The target was bacterial 50S ribosomal protein L6, a component of the large ribosomal subunit. Its site was a mostly helical surface, with exposed leucines and alanines bordered by positively charged side chains and by the start of the chain.

Target sequence: MSRVAKAPVVVPAGVDVKINGQVITIKGKNGELTRTLNDAVEVKHADNTLTFGPRDGYADGWAQAGTARALLKLNGYRCYRRLH

The design was a 94-residue minibinder that faced this site with helices 1 and 4.

Starting binder: SNEPAEDAIEALLQARLNYKSIASSPSKKRRVRRMLRRKEAEVRRGVRSPRLKRLFRRLKNIFFRMLGGPSKKELDRLNDELAEVMEEFIEELQ

Here is the predicted structure of the unmutated complex.
């Protein structure tokens, strides 16, 4: 169903990602963005990639995971594009 | 510049995050529909790519159908279609 949410996102060079609970901070050369994830979404950061999925017990977790993935890709692109 | 397209897609994604709240309120639905129509107009004026214009119109129409009170089965299908077209849109920006 949410096959888009299953695709990992590679963190671009020059971009740092920190995850503290449901709070993700994306830090680039020109700025820092912080997003609070929906309670239904789980994000993991490993091997310079972000993976998104549902948290147990939430009915719309895959839909929310796909939305969160899209937002983080957009935010990373906007920071990266302005720098380069 | 594709900045109007970036602004438009971010607004739609924020609306999707707040879907339950918006869908349960006729006044919020009207406000979000108006806002997304405004974003589409900005894309049509400021973005050169015909594909980005077509993709955003499609995304807007999918989300409007989601706000129209669809069955659970149709809502699941619309969520899947929205995710697929969203990926195409973001890839086209890059």
């Amino acid at each position: 169903m949410s096959r888009v949410a299953k695709a990992p996102v590679v963190v671009p060079a020059g971009v740092d990602v920190k995850i503290n609970g449901q709070v993700i901070t994306i830090k680039g050369k020109n700025g820092e963005l912080t997003r609070t994830l929906n309670d239904a979404v789980e994000v993991k950061h490993a091997d310079n990639t972000l993976t998104f999925g549902p948290r147990d017990g939430y009915a719309d977790g895959w839909a929310q995971a796909g939305t969160a993935r899209a937002l983080l890709k957009l935010n990373g692109y906007r920071c990266y594009r302005r720098l380069h | 510049s594709n900045e109007p397209a970036e602004d438009a897609i971010e607004a739609l994604l924020q609306a999707r995050l707040n879907y339950k709240s918006i869908a349960s309120s006729p006044s919020k639905k009207r406000r979000v529909r108006r806002m997304l129509r405004r974003k589409e107009a900005e894309v049509r004026r400021g973005v050169r790519s015909p594909r980005l214009k077509r993709l955003f119109r499609r995304l807007k129409n999918i989300f409007f159908r989601m706000l129209g009170g669809p069955s659970k089965k149709e809502l699941d299908r619309l969520n899947d279609e929205l995710a697929e077209v969203m990926e195409e849109f973001i890839e086209e920006l890059q």

All structures and outcomes here were computed predictions, not measurements. Each step mutated the running best binder, and its mutations were carried forward only if the variant ranked higher.

## Step 1: Position 10

Mutating glutamate 10 to tryptophan gave a large predicted loss. On helix 1, Glu10 had formed salt bridges with target Arg35 and Arg78 and rested against Leu74. The variant could not be placed reliably, but a bulky, neutral ring presumably could not replace that charge pairing.

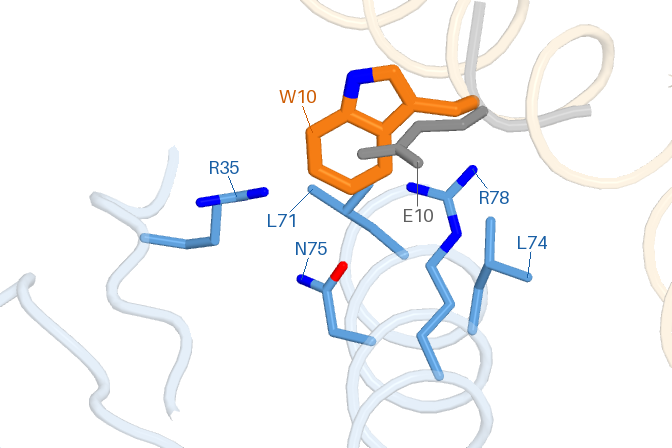
Glutamate 10 (gray) to tryptophan (orange), with target residues including Arg35, Leu74 and Arg78 in blue. In every panel, a dashed line is a polar contact in that particular model; some don't hold up in repeat predictions, and the text doesn't count them.

## Step 2: Position 87

Glutamate 87 to proline was expected to hurt. From helix 4, Glu87 had paired with target Arg69 and Lys73 and touched Val4. No trustworthy pose emerged; proline lacks both the charge and the backbone NH that a helix uses, and either could have mattered.

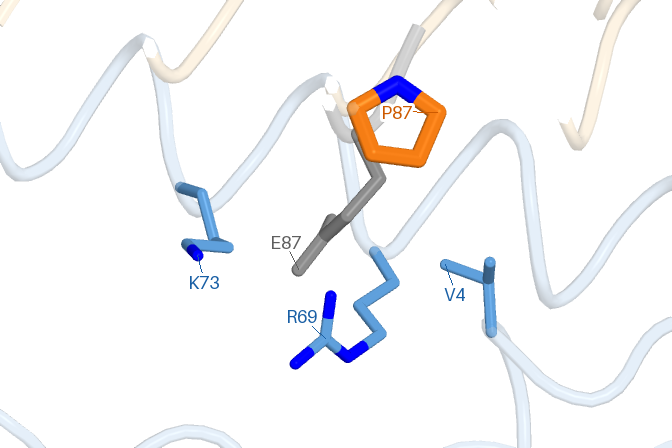
Glutamate 87 to proline, beside target Val4, Arg69 and Lys73.

## Step 3: Positions 9 and 80

Isoleucine 9 to leucine, with aspartate 80 to asparagine, brought a predicted gain. Leu9 on helix 1 still lay against target Leu74. Asn80 on helix 4 kept contact with target Met1 and added a hydrogen bond to the Ser2 backbone, while binder Glu6 settled against target Arg81. Both mutations entered the running best.

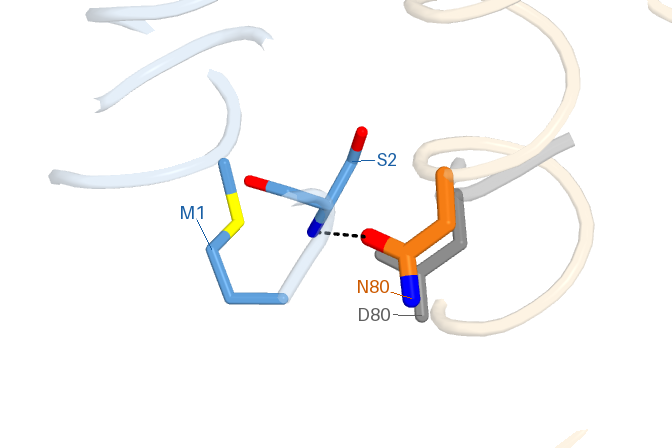
Aspartate 80 to asparagine, with target Met1 and Ser2.

## Step 4: Positions 10 and 79

Glutamate 10 to lysine and asparagine 79 to serine were expected to hurt badly, and the pose was uncertain. Asn79 had only grazed target Ala63. Repulsion between Lys10 and target Arg35 and Arg78 was a plausible cause, although the mutations were not separated.

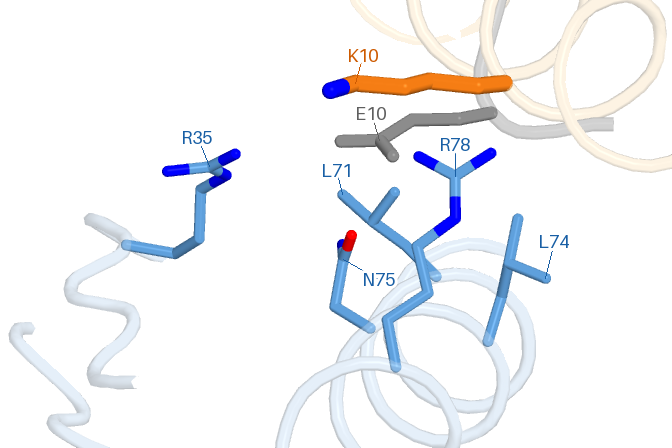
Glutamate 10 to lysine, near target Arg35 and Arg78.

## Step 5: Positions 87 and 93

Combining glutamate 87 to tyrosine with leucine 93 to valine produced a large predicted loss. Tyr87 still touched target Val4 but gave up the salt bridges to Arg69 and Lys73. Val93 retained its backbone hydrogen bond to target Tyr77, so the missing charge was the more visible change.

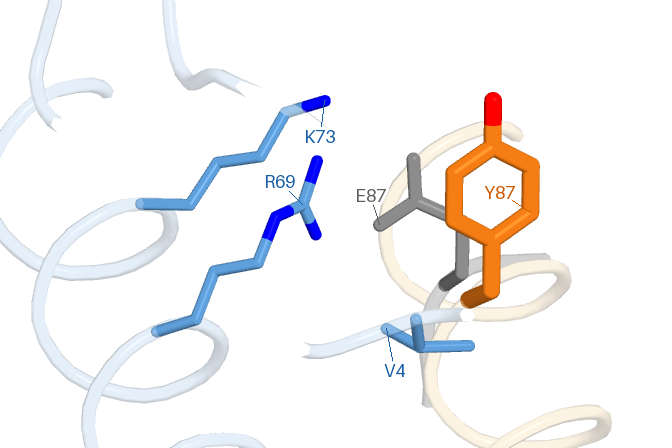
Glutamate 87 to tyrosine, with target Val4, Arg69 and Lys73.

## Step 6: Positions 83 and 93

Alanine 83 to threonine plus leucine 93 to proline was expected to hurt greatly. Position 83 lost its light touch on target Ser2 and Val4, and both Pro93 and neighbouring Gln94 let go of target Tyr77. Proline may have distorted the end of helix 4.

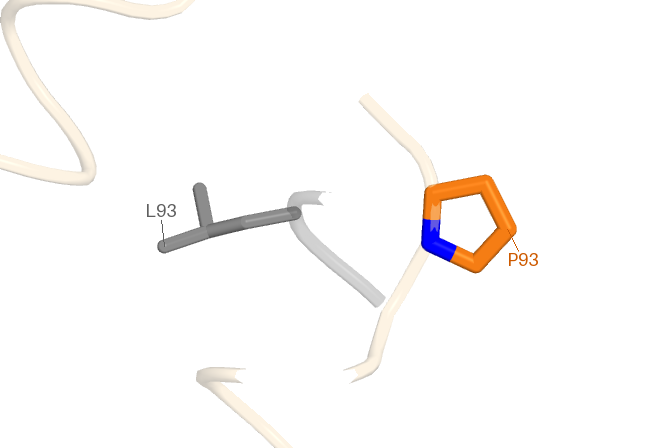
Leucine 93 to proline, with the old binder laid onto the new pose.

## Step 7: Position 9

Returning leucine 9 to isoleucine led to a predicted loss. Either side chain reached target Leu74, but binder Glu6 no longer leaned on target Arg81. This isolated part of step 3 and supported leucine, perhaps because it suits a helix better than isoleucine, which branches close to the backbone.

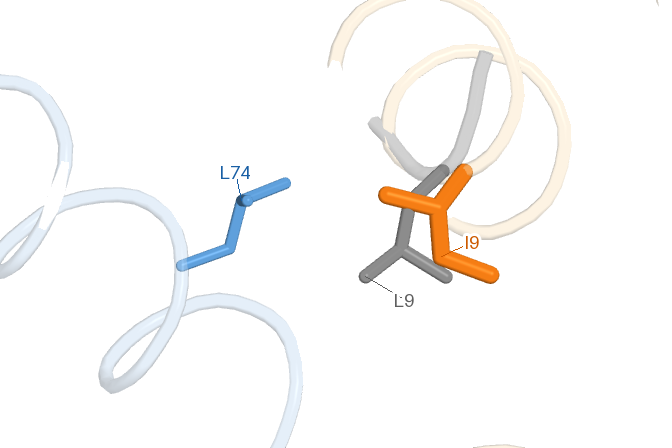
Leucine 9 to isoleucine, beside target Leu74.

## Step 8: Positions 87 and 91

With glutamate 87 to glutamine and glutamate 91 to lysine, the predicted loss was large. Gln87 no longer engaged target Val4, Arg69 or Lys73, and position 91 had no lasting contact in either form. Both mutations removed negative charge, which probably suited this basic site poorly.

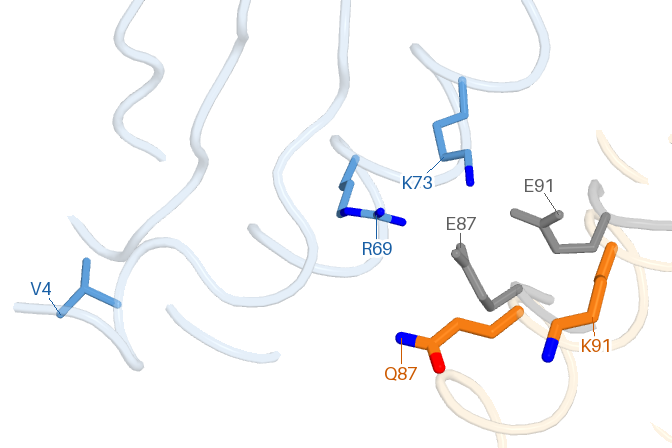
Glutamate 87 to glutamine and glutamate 91 to lysine, with target Val4, Arg69 and Lys73.

## Step 9: Position 90

Changing isoleucine 90 to histidine was expected to hurt. Ile90 had sat against target Ala70 and Lys73; histidine hydrogen-bonded to the Ala70 backbone and touched Lys73 and Leu74. The new bond may not have repaid the cost of burying a polar ring.

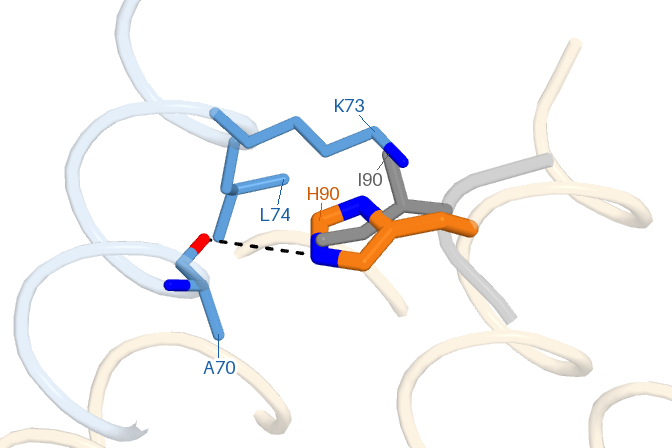
Isoleucine 90 to histidine, among target Ala70, Lys73 and Leu74.

## Step 10: Positions 79 and 83

Asparagine 79 to alanine and alanine 83 to tyrosine amounted to a predicted loss. Ala79 made no stable contact, while Tyr83 spread across target Ser2, Val4, Gly66 and Thr67 and hydrogen-bonded to Thr67 and the Ala63 backbone. Binder Ile90, however, left target Ala70, suggesting that the larger side chain shifted helix 4.

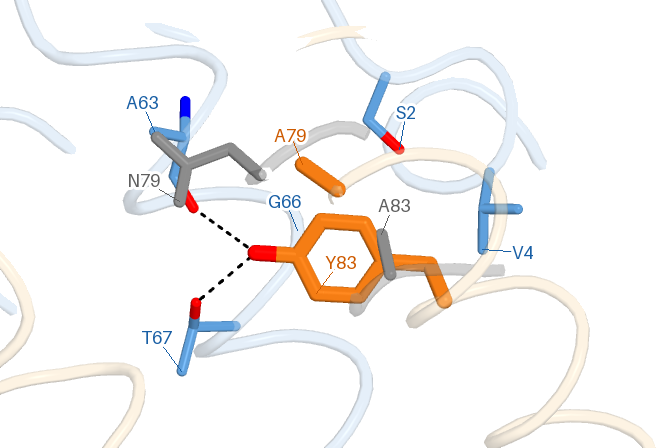
Alanine 83 to tyrosine and asparagine 79 to alanine, near target Ser2, Val4, Ala63 and Thr67.

## Step 11: Positions 86 and 87

Together, methionine 86 to isoleucine and glutamate 87 to aspartate were expected to hurt. Asp87 preserved the salt bridges to target Arg69 and Lys73, but Ile86 scarcely reached target Ala70, where methionine had rested. Looser packing or the shorter acid could have been responsible.

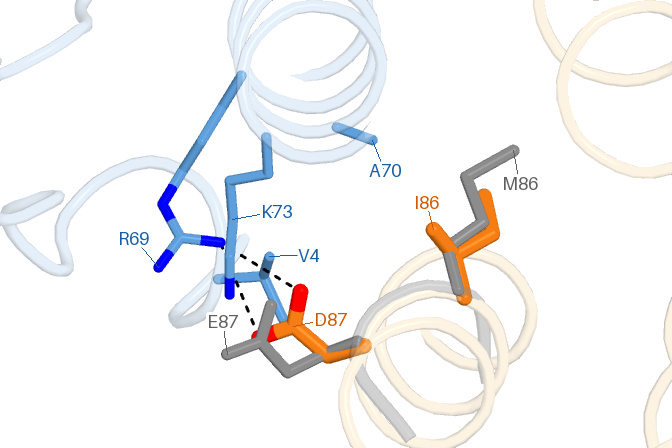
Glutamate 87 to aspartate and methionine 86 to isoleucine, with target Arg69, Ala70 and Lys73.

## Step 12: Positions 16 and 80

Arginine 16 to lysine, with asparagine 80 to aspartate, yielded a predicted gain. On helix 1, Arg16 had simply lain against target Thr67; Lys16 also hydrogen-bonded to it and, through its own backbone, to target Gln64. Asp80 held no steady contact in this model, while binder Glu10 gained a hydrogen bond to target Asn75. Both mutations were carried forward.

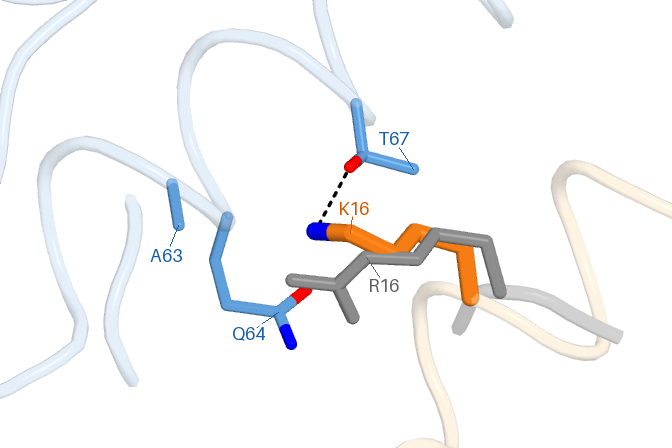
Arginine 16 to lysine, with target Ala63, Gln64 and Thr67.

## Step 13: Position 17

Trimming leucine 17 to alanine was expected to help, and this variant became the running best. Ala17 lost contact with target Thr67 but kept its backbone hydrogen bond to Asn38. Binder Lys16 now also bonded to the backbone of target Ala63, so the smaller neighbour may have let helix 1 seat more comfortably.

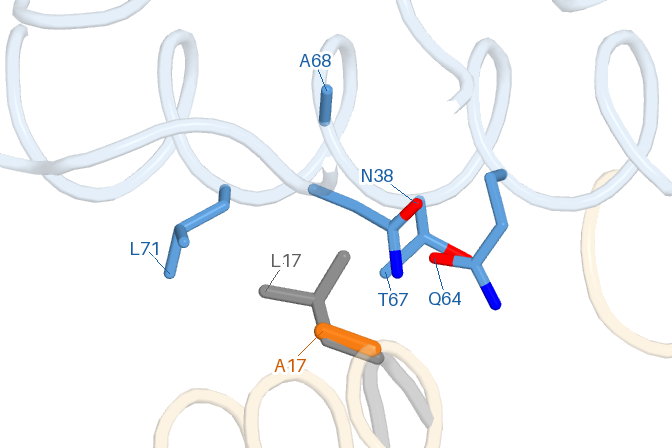
Leucine 17 to alanine, near target Asn38, Gln64, Thr67 and Leu71.

## Step 14: Position 13

Leucine 13 to serine came out as a predicted loss. Leu13 had covered target Thr67, Ala70 and Leu71, whereas serine reached only Leu71. A small polar group probably left this largely nonpolar patch underfilled.

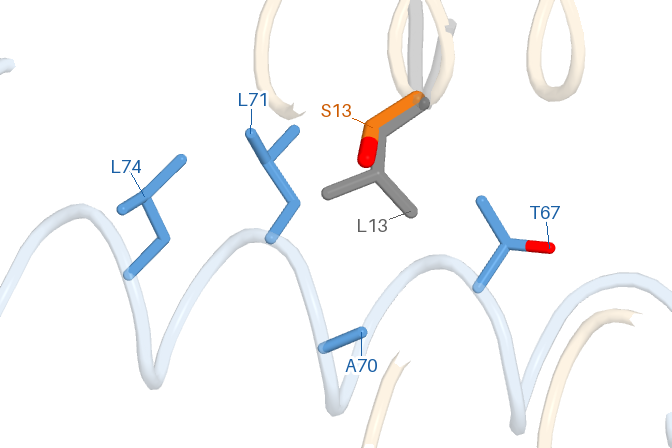
Leucine 13 to serine, with target Thr67, Ala70 and Leu71.

## Step 15: Positions 16 and 80

Lysine 16 to tyrosine and aspartate 80 to tyrosine were expected to hurt severely. Tyr16 touched target Thr67 without any of lysine's hydrogen bonds. In the running best, Asp80 had bonded to the backbones of target Met1 and Ser2, but Tyr80 merely rested on Met1. Ring packing apparently substituted poorly for these polar contacts.

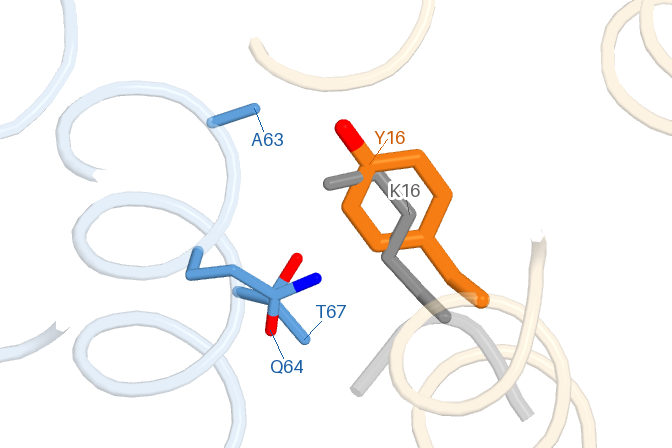
Lysine 16 to tyrosine, beside target Ala63, Gln64 and Thr67.

## Step 16: Position 80

Aspartate 80 to leucine alone caused a large predicted loss. Leucine only brushed target Met1, Ser2 and Arg3. Although similar in shape to aspartate, its side chain cannot accept hydrogen bonds, which the target's exposed backbone seemed to favor.

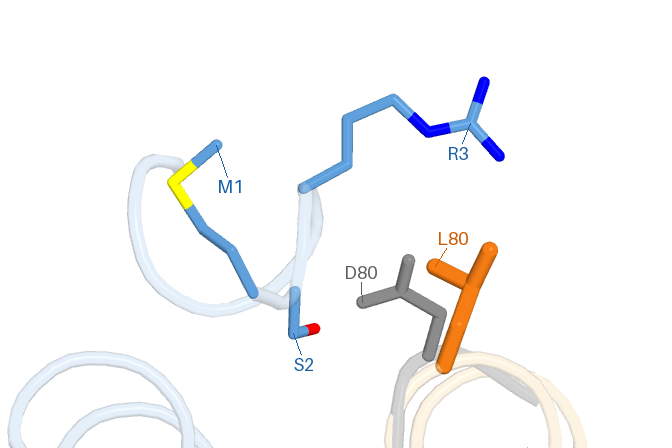
Aspartate 80 to leucine, with target Met1, Ser2 and Arg3.

## Step 17: Positions 16 and 90

Pairing lysine 16 to arginine with isoleucine 90 to leucine was expected to hurt substantially. Arg16 stayed against target Thr67 but lost the hydrogen bonds to Ala63, Gln64 and Thr67. Leu90 kept isoleucine's contacts and added target Leu74. The lost bonds offered the likelier explanation, though leucine was not tested alone.

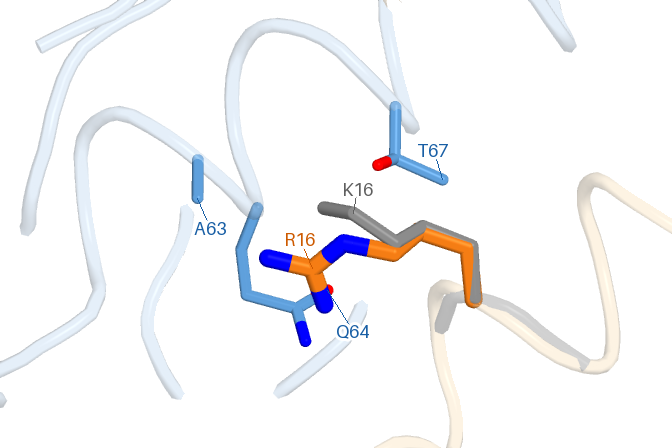
Lysine 16 to arginine, near target Ala63, Gln64 and Thr67.

## Step 18: Position 16

For lysine 16 to glutamine, the predicted loss was large. The backbone bond to target Gln64 and the contact with Thr67 survived, but the side-chain hydrogen bonds to Ala63 and Thr67 did not. This single mutation suggested that lysine's reach and compact charged tip mattered.

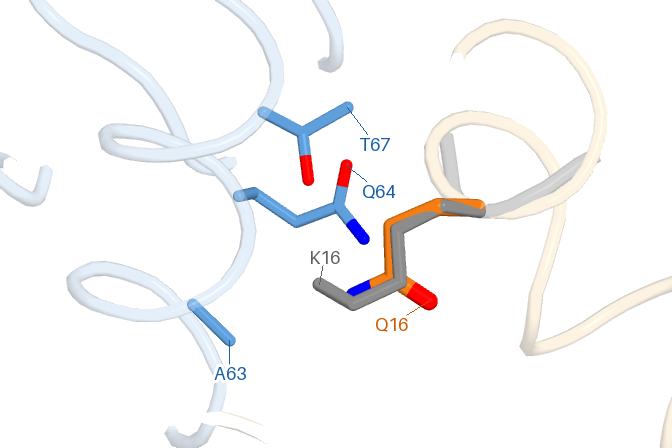
Lysine 16 to glutamine, with target Ala63, Gln64 and Thr67.

## Step 19: Positions 83 and 93

Alanine 83 to glutamate and leucine 93 to methionine were expected to hurt. Glu83 added hydrogen bonds to target Ser2 and the Val4 backbone, but binder Asp80 lost its bond to Ser2, and binder Glu87 its salt bridge to target Arg69. Met93 also lost the backbone bond to target Tyr77. The new contacts seemingly came at the expense of established ones.

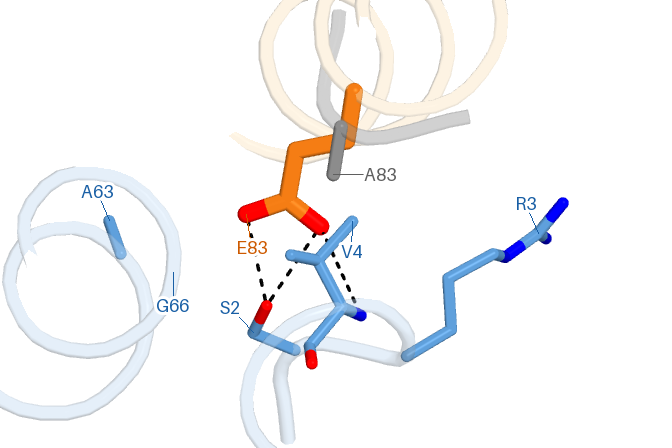
Alanine 83 to glutamate, near target Ser2, Arg3 and Val4.

## What the target favored

The overall best came from step 13, a large predicted gain over the start, with a confidently modelled interface. It carried isoleucine 9 to leucine, arginine 16 to lysine and leucine 17 to alanine.

Final binder: SNEPAEDALEALLQAKANYKSIASSPSKKRRVRRMLRRKEAEVRRGVRSPRLKRLFRRLKNIFFRMLGGPSKKELDRLNDELAEVMEEFIEELQ

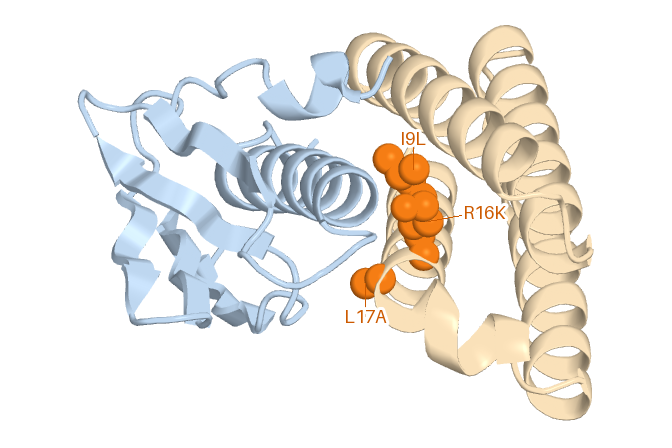
The final complex, with the target pale blue, the binder pale orange and side chains that differ from the start as orange spheres.

The predictions favored acids facing the target's basic residues: binder Glu10 against Arg35 and Arg78, supported by binder Glu3, Glu6 and Asp7, and binder Glu87 against Arg69 and Lys73. Between these, they favored nonpolar binder Leu9, Leu13 and Ile90 over target Ala70, Leu71 and Leu74, with binder Leu93 bonding through its backbone to target Tyr77.

Elsewhere on the binder, they preferred lysine at 16 for hydrogen bonds around target Thr67, aspartate or asparagine at 80 for the target's first residues, and small alanines at 17 and 83. They argued against removing or reversing the acids at 10 and 87, putting proline in helix 4, and trading hydrogen bonds for bulk.